Scientist: How does a minibinder grip a site where methionines and small nonpolar residues sit among lysines, an arginine and exposed backbone? The target is a 3-keto-disaccharide hydrolase domain-containing protein from Armatimonas.

Target sequence: MKALLALGAALFLAADPTPLFDGKTLTGWTTVAGKPIASGWEVADGTLHRATRAMDIVTEKTYDSFDLSFEWKVAPGTNSGLKYHFGKYGNSMVGIEYQLIDAAGAGDNHGKHSVGSIYDLFAADPKVLPKPAGEWNQSRIVVKEKKITHYLNGKKTAEVVLGSPEWNEALAKSKFKNQPDFGTKPGKILLQEHGGEVWFRNLNLTELPRSPK

Starting binder: MSDFRSLSKDEKNRRYDEAAAELLRLLASPDRDEDEDEIRALERLLQAMAMALWDDDEDEDER

The predicted pose of the binder on its target:
């Protein structure tokens, strides 16, 4: 005798993914100071390209908990980055960084500075390798409640809980040690200029329920 | 930076644009390694200016 339970339709309350980049314009992006982007970032063929030296760019909106997927490609020797929870911490404007670097040709690209690391805090899994310069990588950042998870090409590279003993120990040894509450506030998404050339496409963010206090 | 915060928003923007243009000029130079200290100083200055501009925007949004 089998009891058949009627399953009601579950209403999924998470927001639909929002394209952070519309494939055509820089609408929704500014310089860190909130100004229009004057030069160096180009849009062509659905792709956002940092073609010449430029200022960093940030989303106009801030985000707390989210699932962000994006694709990226670098020229040989390029160092870049994607920051999140970017904003004011003490007297600095900083954010948690997903490292984007040419692993074969750029300098400081190991350990806590490797592709997919939580930059200067937690090393990426060394078994998870990026594609070579000139090839597209797919990355994902999930911030849910206080847990941060980085992915590269479908594989987890790093994971930590904000405020955990592991987080606090890493923070105290890092370049962020003097920023109070580093990384804990809702903040902007930042695309870093750091020389070389970088391309982004398919940047899609789904906001998740707010982190508990 | 305390004098910067007292400037009008228009003057803050003008000074920010001047500093940003100089930074971009130095970063594009083939001899930028000779200007590394100036590049770092401009980066710190631009960050401080950006924070002041952010504080102005927050005050404006709360009106």
């Amino acid at each position: 005798m089998k009891a058949l339970l009627a399953l009601g339709a579950a209403l999924f309350l998470a927001a639909d993914p929002t394209p952070l980049f519309d494939g055509k314009t820089l609408t929704g992006w500014t310089t860190v100071a909130g100004k229009p982007i004057a030069s160096g970032w180009e849009v062509a063929d659905g792709t956002l390209h940092r073609a010449t030296r430029a200022m960093d760019i940030v989303t106009e909106k801030t985000y707390d908990s989210f699932d962000l997927s994006f694709e990226w490609k670098v020229a040989p020797g390029t160092n870049s980055g994607l920051k999140y929870h970017f904003g004011k911490y003490g007297n600095s404007m900083v954010g948690i960084e997903y490292q984007l670097i040419d692993a074969a040709g750029a300098g400081d690209n190991h350990g806590k500075h490797s592709v997919g690391s939580i930059y200067d805090l937690f090393a990426a899994d060394p078994k998870v390798l990026p594609k070579p310069a000139g090839e597209w990588n797919q990355s994902r950042i999930v911030v849910k409640e206080k847990k941060i998870t980085h992915y590269l090409n479908g594989k987890k590279t790093a994971e930590v809980v904000l405020g955990s003993p592991e987080w606090n120990e890493a923070l105290a040894k890092s370049k962020f040690k003097n920023q109070p509450d580093f990384g804990t506030k809702p903040g902007k998404i930042l695309l870093q200029e750091h020389g070389g050339e970088v391309w982004f496409r398919n940047l899609n963010l789904t906001e998740l329920p707010r982190s508990p206090k | 930076m305390s004098d910067f915060r007292s400037l009008s928003k228009d003057e803050k923007n003008r000074r920010y644009d001047e500093a940003a243009a100089e930074l971009l000029r130095l970063l594009a130079s083939p001899d930028r390694d000779e200007d590394e200290d100036e590049i770092r100083a401009l980066e710190r200055l631009l960050q401080a200016m950006a924070m002041a501009l952010w504080d102005d925007d927050e005050d404006e949004d709360e009106r």

Colleague: It has to cover nonpolar surface while leaving polar groups either water or a partner. Every structure and binding effect here is predicted, and none is measured. The binder's second and third helices face the site. I label target residues as such, and all others are the binder's.

Scientist: Tell me if D17Q with L27Q compromises binding.

Colleague: Yes, predicted binding is compromised. On helix 2, Q17 loses the aspartate's salt bridge to target K35, while Q27 keeps the leucine's packing and backbone hydrogen bond with target R53. The lost charge pair is the likelier cause.

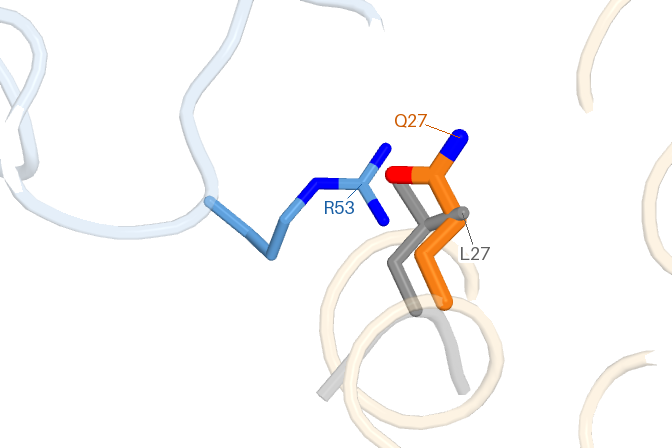
L27Q beside target R53, with the old side chain gray, the new one orange and target residues blue. In every panel, a dashed line is a polar contact in that particular model; the text counts only contacts that most of the models share.

Scientist: Evaluate the effect of L46I with M51R on affinity.

Colleague: Predicted affinity drops sharply, and no reliable bound arrangement emerges. On helix 3, L46 only grazes target M55, whereas M51 lies against target K88, N91, S92 and M93. Arginine beside that lysine may be repelled.

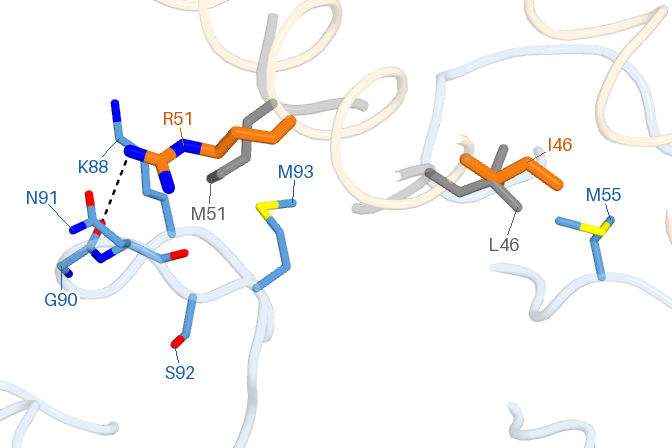
M51R and L46I with target M55, K88 and G90 through M93.

Scientist: What would you expect from Y16I with M51Q?

Colleague: Expect much weaker binding, with no convincing placement on the target. This round replaces both the helix 2 ring resting on target A33 and K35 and the nonpolar M51. Either loss could be responsible.

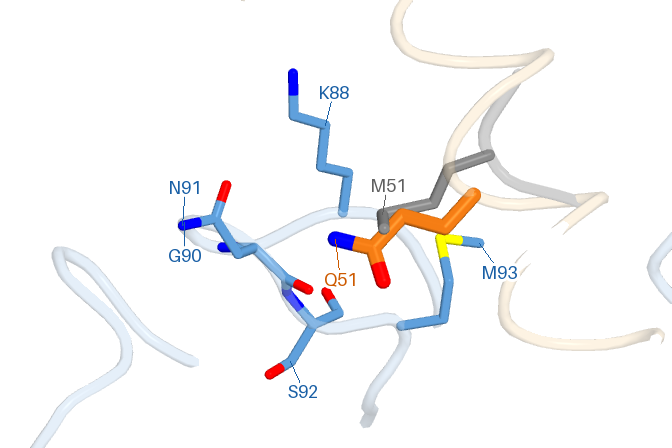
M51Q with target K88 and G90 through M93.

Scientist: Weaker or stronger: the binder with R40K and Q47M?

Colleague: Stronger, as predicted, so this becomes the working design. On helix 3, position 40 has no lasting contact either way. M47 gives up glutamine's hydrogen bond to the backbone of target M93 but still packs against that residue, suggesting that nonpolar contact is worth more here.

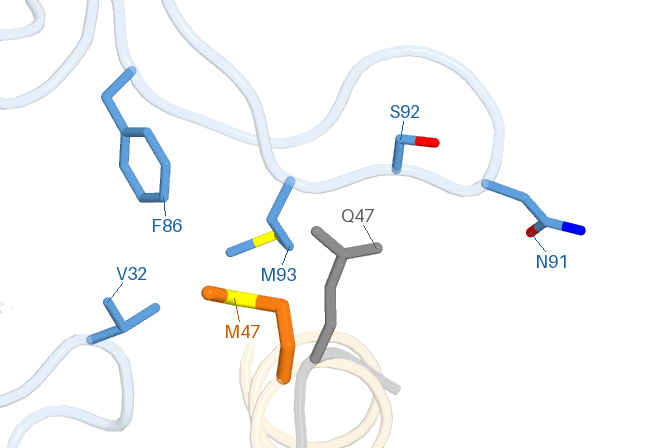
Q47M with target V32, F86 and N91 through M93.

Scientist: Does E43K with A50L disrupt association?

Colleague: Yes, modelled association is badly disrupted. On helix 3, K43 pairs with target E193 but approaches the positive target R53. L50 touches target V32 and A33, as alanine does, yet N13 and Y16 lose target K35, and W54 loses its hydrogen bond to the backbone of target V32. Leucine's bulk may push the binder out of place.

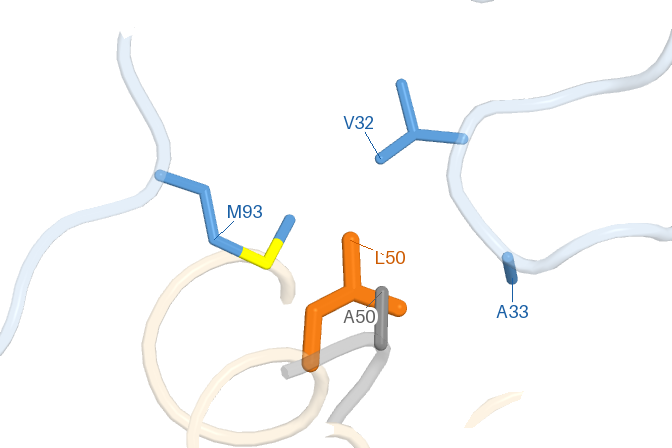
A50L with target V32, A33 and M93.

Scientist: How does E36V with M51H stack up against the working design?

Colleague: Roughly level in predicted binding, so neither is kept. Position 36 has no steady partner in either design. H51 preserves methionine's packing and hydrogen-bonds to the backbone of target G90, while W54 and E58 reach target K88. The extra contacts bring no evident gain.

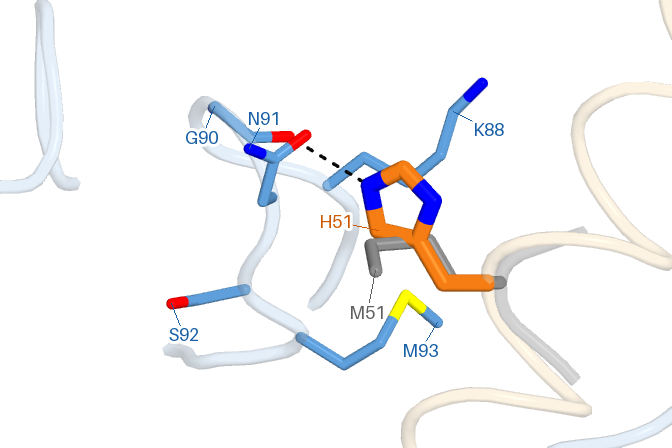
M51H with target K88 and G90 through M93.

Scientist: Tell me if L23V with L24N compromises binding.

Colleague: Yes, computed binding suffers. On helix 2, V23 loses leucine's faint touch on target M55. N24 trades packing on that methionine for glancing contact with it and with target A38 and S39. Thinner nonpolar coverage probably contributes.

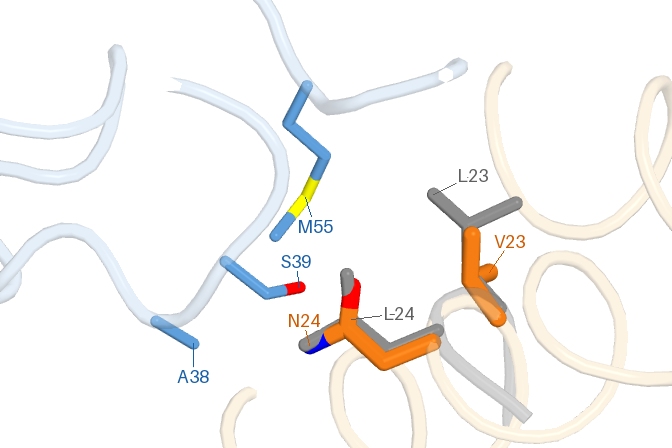
L24N and L23V with target A38, S39 and M55.

Scientist: Evaluate the effect of L24E with L27F on affinity.

Colleague: Predicted affinity increases, and both swaps join the working design. E24 leaves target M55 to rest on target A38 and hydrogen-bond to target S39. F27 covers target R53 and A54, as leucine does, and I39 now meets that arginine too. The new bond or the broader ring could explain the gain.

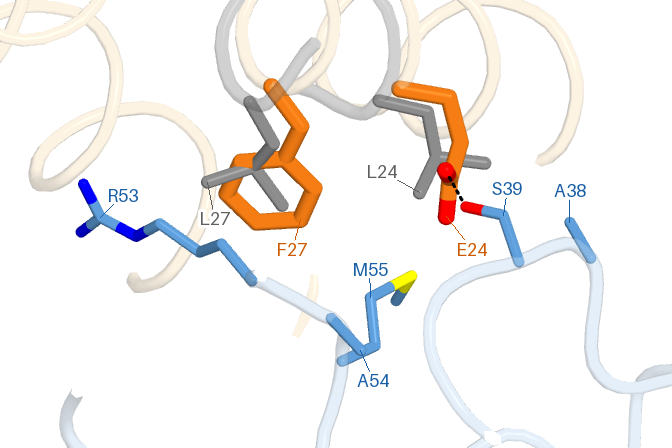
L24E and L27F with target A38, S39 and R53 through M55.

Scientist: What would you expect from L23W with E43Q?

Colleague: Expect far weaker binding. W23 extends from target M55 to target A54, and Q43 removes a negative charge near target E193. However, F27 loses target A54, and both I39's packing and a salt bridge from E36 to target R53 disappear. Tryptophan may crowd its neighbours away.

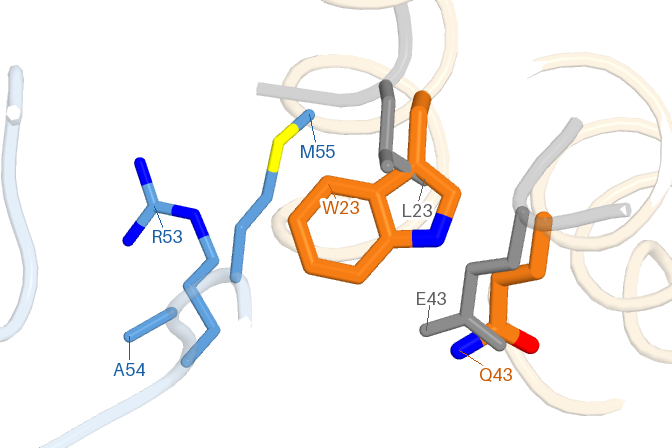
L23W and E43Q with target R53, A54 and M55.

Scientist: Weaker or stronger: the binder with D17I and A50L?

Colleague: Much weaker in the prediction, with no dependable complex. Isoleucine cannot replace the salt bridge to target K35, and leucine again adds bulk facing target V32 and A33. Both are plausible causes.

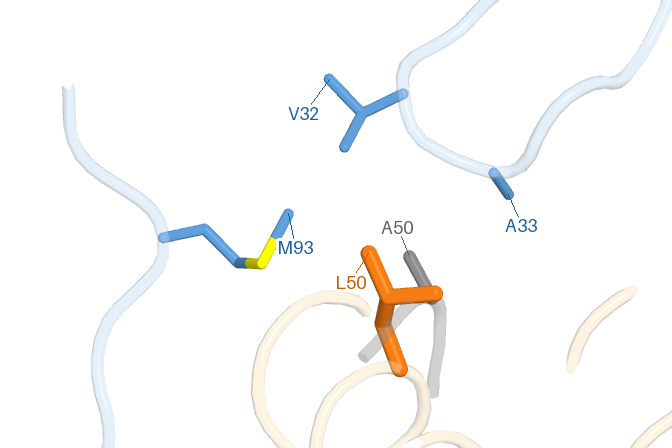
A50L with target V32, A33 and M93.

Scientist: Does N13H with R32M disrupt association?

Colleague: No, predicted association is promoted, and both swaps carry forward. H13, on helix 2, retains asparagine's hydrogen bond to target K35. On helix 3, R32 has no stable partner, whereas M32 settles against target R53 as I39 loses that contact. Removing a positive charge near the target's arginine may help.

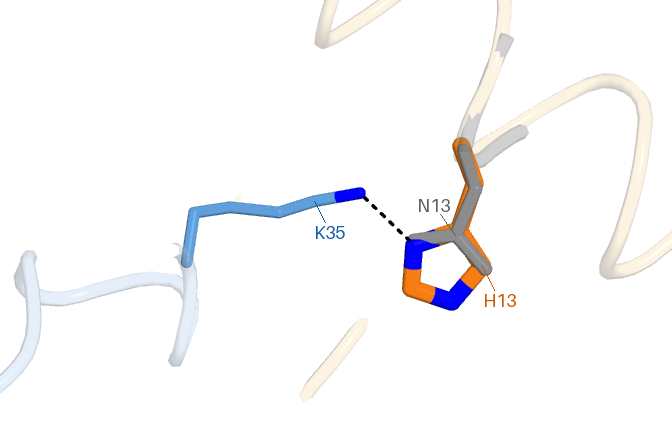
N13H with target K35.

Scientist: How does E24Q with A50G stack up against the working design?

Colleague: Far behind on predicted binding. Q24 loses the bond to target S39, and G50 merely brushes target A33. L23 comes off target M55, while M47's packing and W54's hydrogen bond with target V32 vanish. Glycine may leave a gap and loosen the helix, though its share is uncertain.

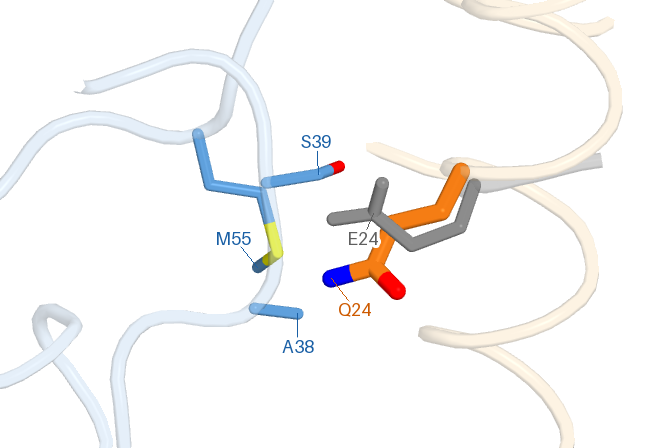
E24Q with target A38, S39 and M55.

Scientist: Tell me if M51F with D55E compromises binding.

Colleague: No, modelled binding is about the same, and the working design stands. F51 keeps methionine's partners and adds target G90. On the same helix, E55 loses aspartate's salt bridge to target K88, while W54 gains contact with that lysine. These changes may cancel out.

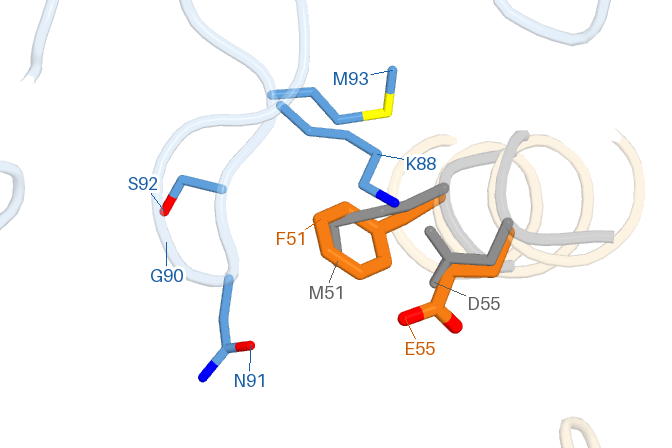
M51F and D55E with target K88 and G90 through M93.

Scientist: Evaluate the effect of E36R with L53A on affinity.

Colleague: Computed affinity falls steeply. On helix 3, reversing the charge at 36 breaks the salt bridge to target R53, and A53 loses leucine's light touch on target A33. The hydrogen bonds from E24 and W54 also go, suggesting a wider shift.

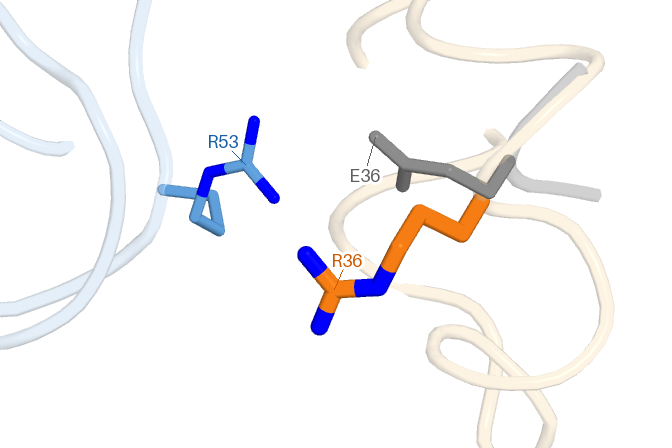
E36R with target R53.

Scientist: What would you expect from E36Q with W54F?

Colleague: Expect weaker binding. Neutral Q36 cannot form the salt bridge to target R53. F54 rests on target K88 instead of target G87, M93 and K188, and lacks the ring NH that bonds to the backbone of target V32. Either swap could account for the decline.

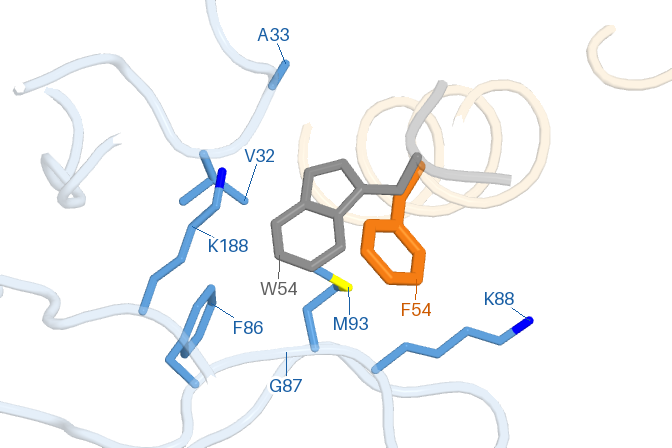
W54F with target V32, A33, F86 through K88, M93 and K188.

Scientist: Weaker or stronger: the binder with S6K and D56S?

Colleague: Neither, by prediction, so they are not adopted. Position 6 on helix 1 and position 56 on helix 3 make no lasting contact before or after, which probably explains the indifference.

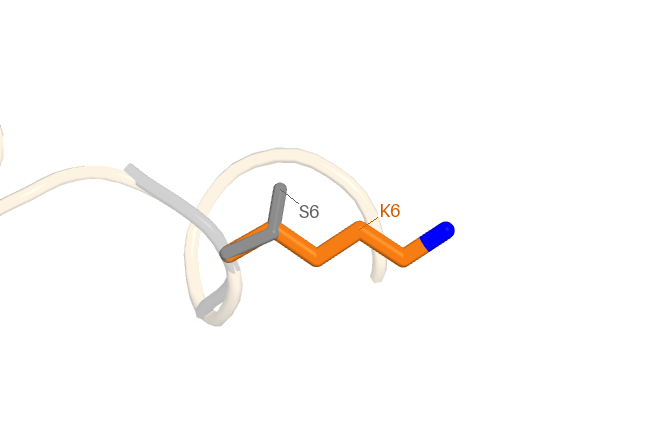
S6K, with no target residue near enough to draw.

Scientist: Does D31R with M51F disrupt association?

Colleague: No, predicted association is essentially unaffected, and neither swap is retained. Loop position 31 stays free of the target. F51 shares methionine's partners, and W54 adds target F86 and K88. A ring at 51 again seems acceptable.

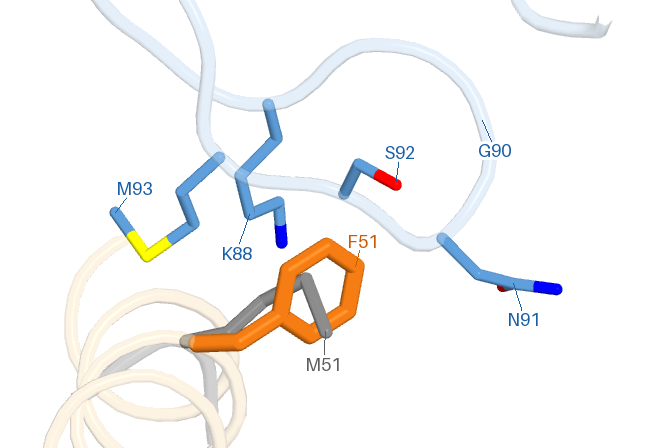
M51F with target K88 and G90 through M93.

Scientist: How does E24P with D55S stack up against the working design?

Colleague: Behind it on computed binding. P24 loses target A38 and S39 and may distort helix 2, since proline lacks a backbone NH. S55 offers target K88 a hydrogen bond in place of a salt bridge.

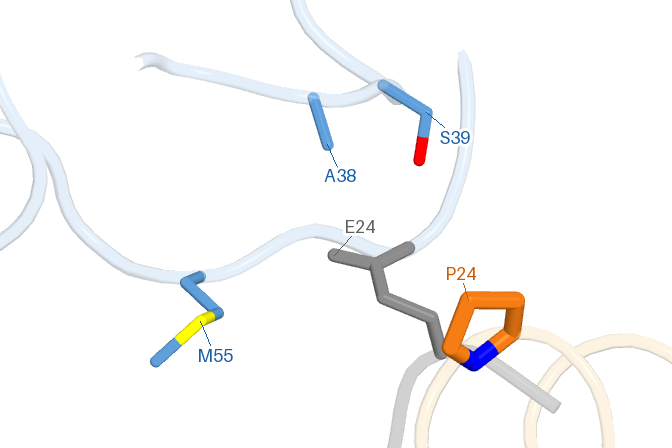
E24P with target A38, S39 and M55.

Scientist: Which design comes out best overall?

Colleague: The one carrying N13H, L24E, L27F, R32M, R40K and Q47M. It is predicted to bind far better than the start, with a confidently modelled interface.

Final sequence: MSDFRSLSKDEKHRRYDEAAAELERLFASPDMDEDEDEIKALERLLMAMAMALWDDDEDEDER

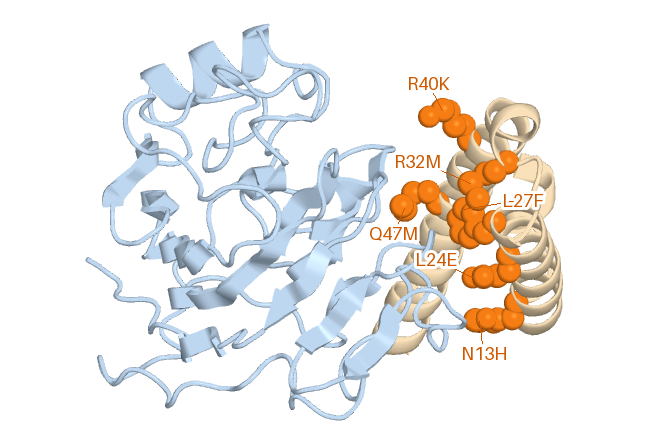
The final complex, with the target pale blue, the binder pale orange and side chains that differ from the start as orange spheres.

Scientist: What does this target want from a binder?

Colleague: Because the swaps come in pairs, individual preferences are inferences. The predictions favor a nonpolar centre over target V32, A33 and M93: methionine at 47, a small alanine at 50, methionine or a ring at 51, and tryptophan at 54 for both packing and a bond to the target's backbone.

Around that centre, they favor acids facing positive charges, with D17 at target K35, E36 at target R53 and, less decisively, D55 at target K88. H13 and Y16 also engage target K35, L23 covers target M55, E24 bonds to target S39, and F27 and M32 lie against target R53.

Designs fare worse in the predictions when they carry leucine or glycine at 50, arginine or glutamine at 51, tryptophan at 23 or proline at 24, or when they give up the salt bridges at 17 or 36.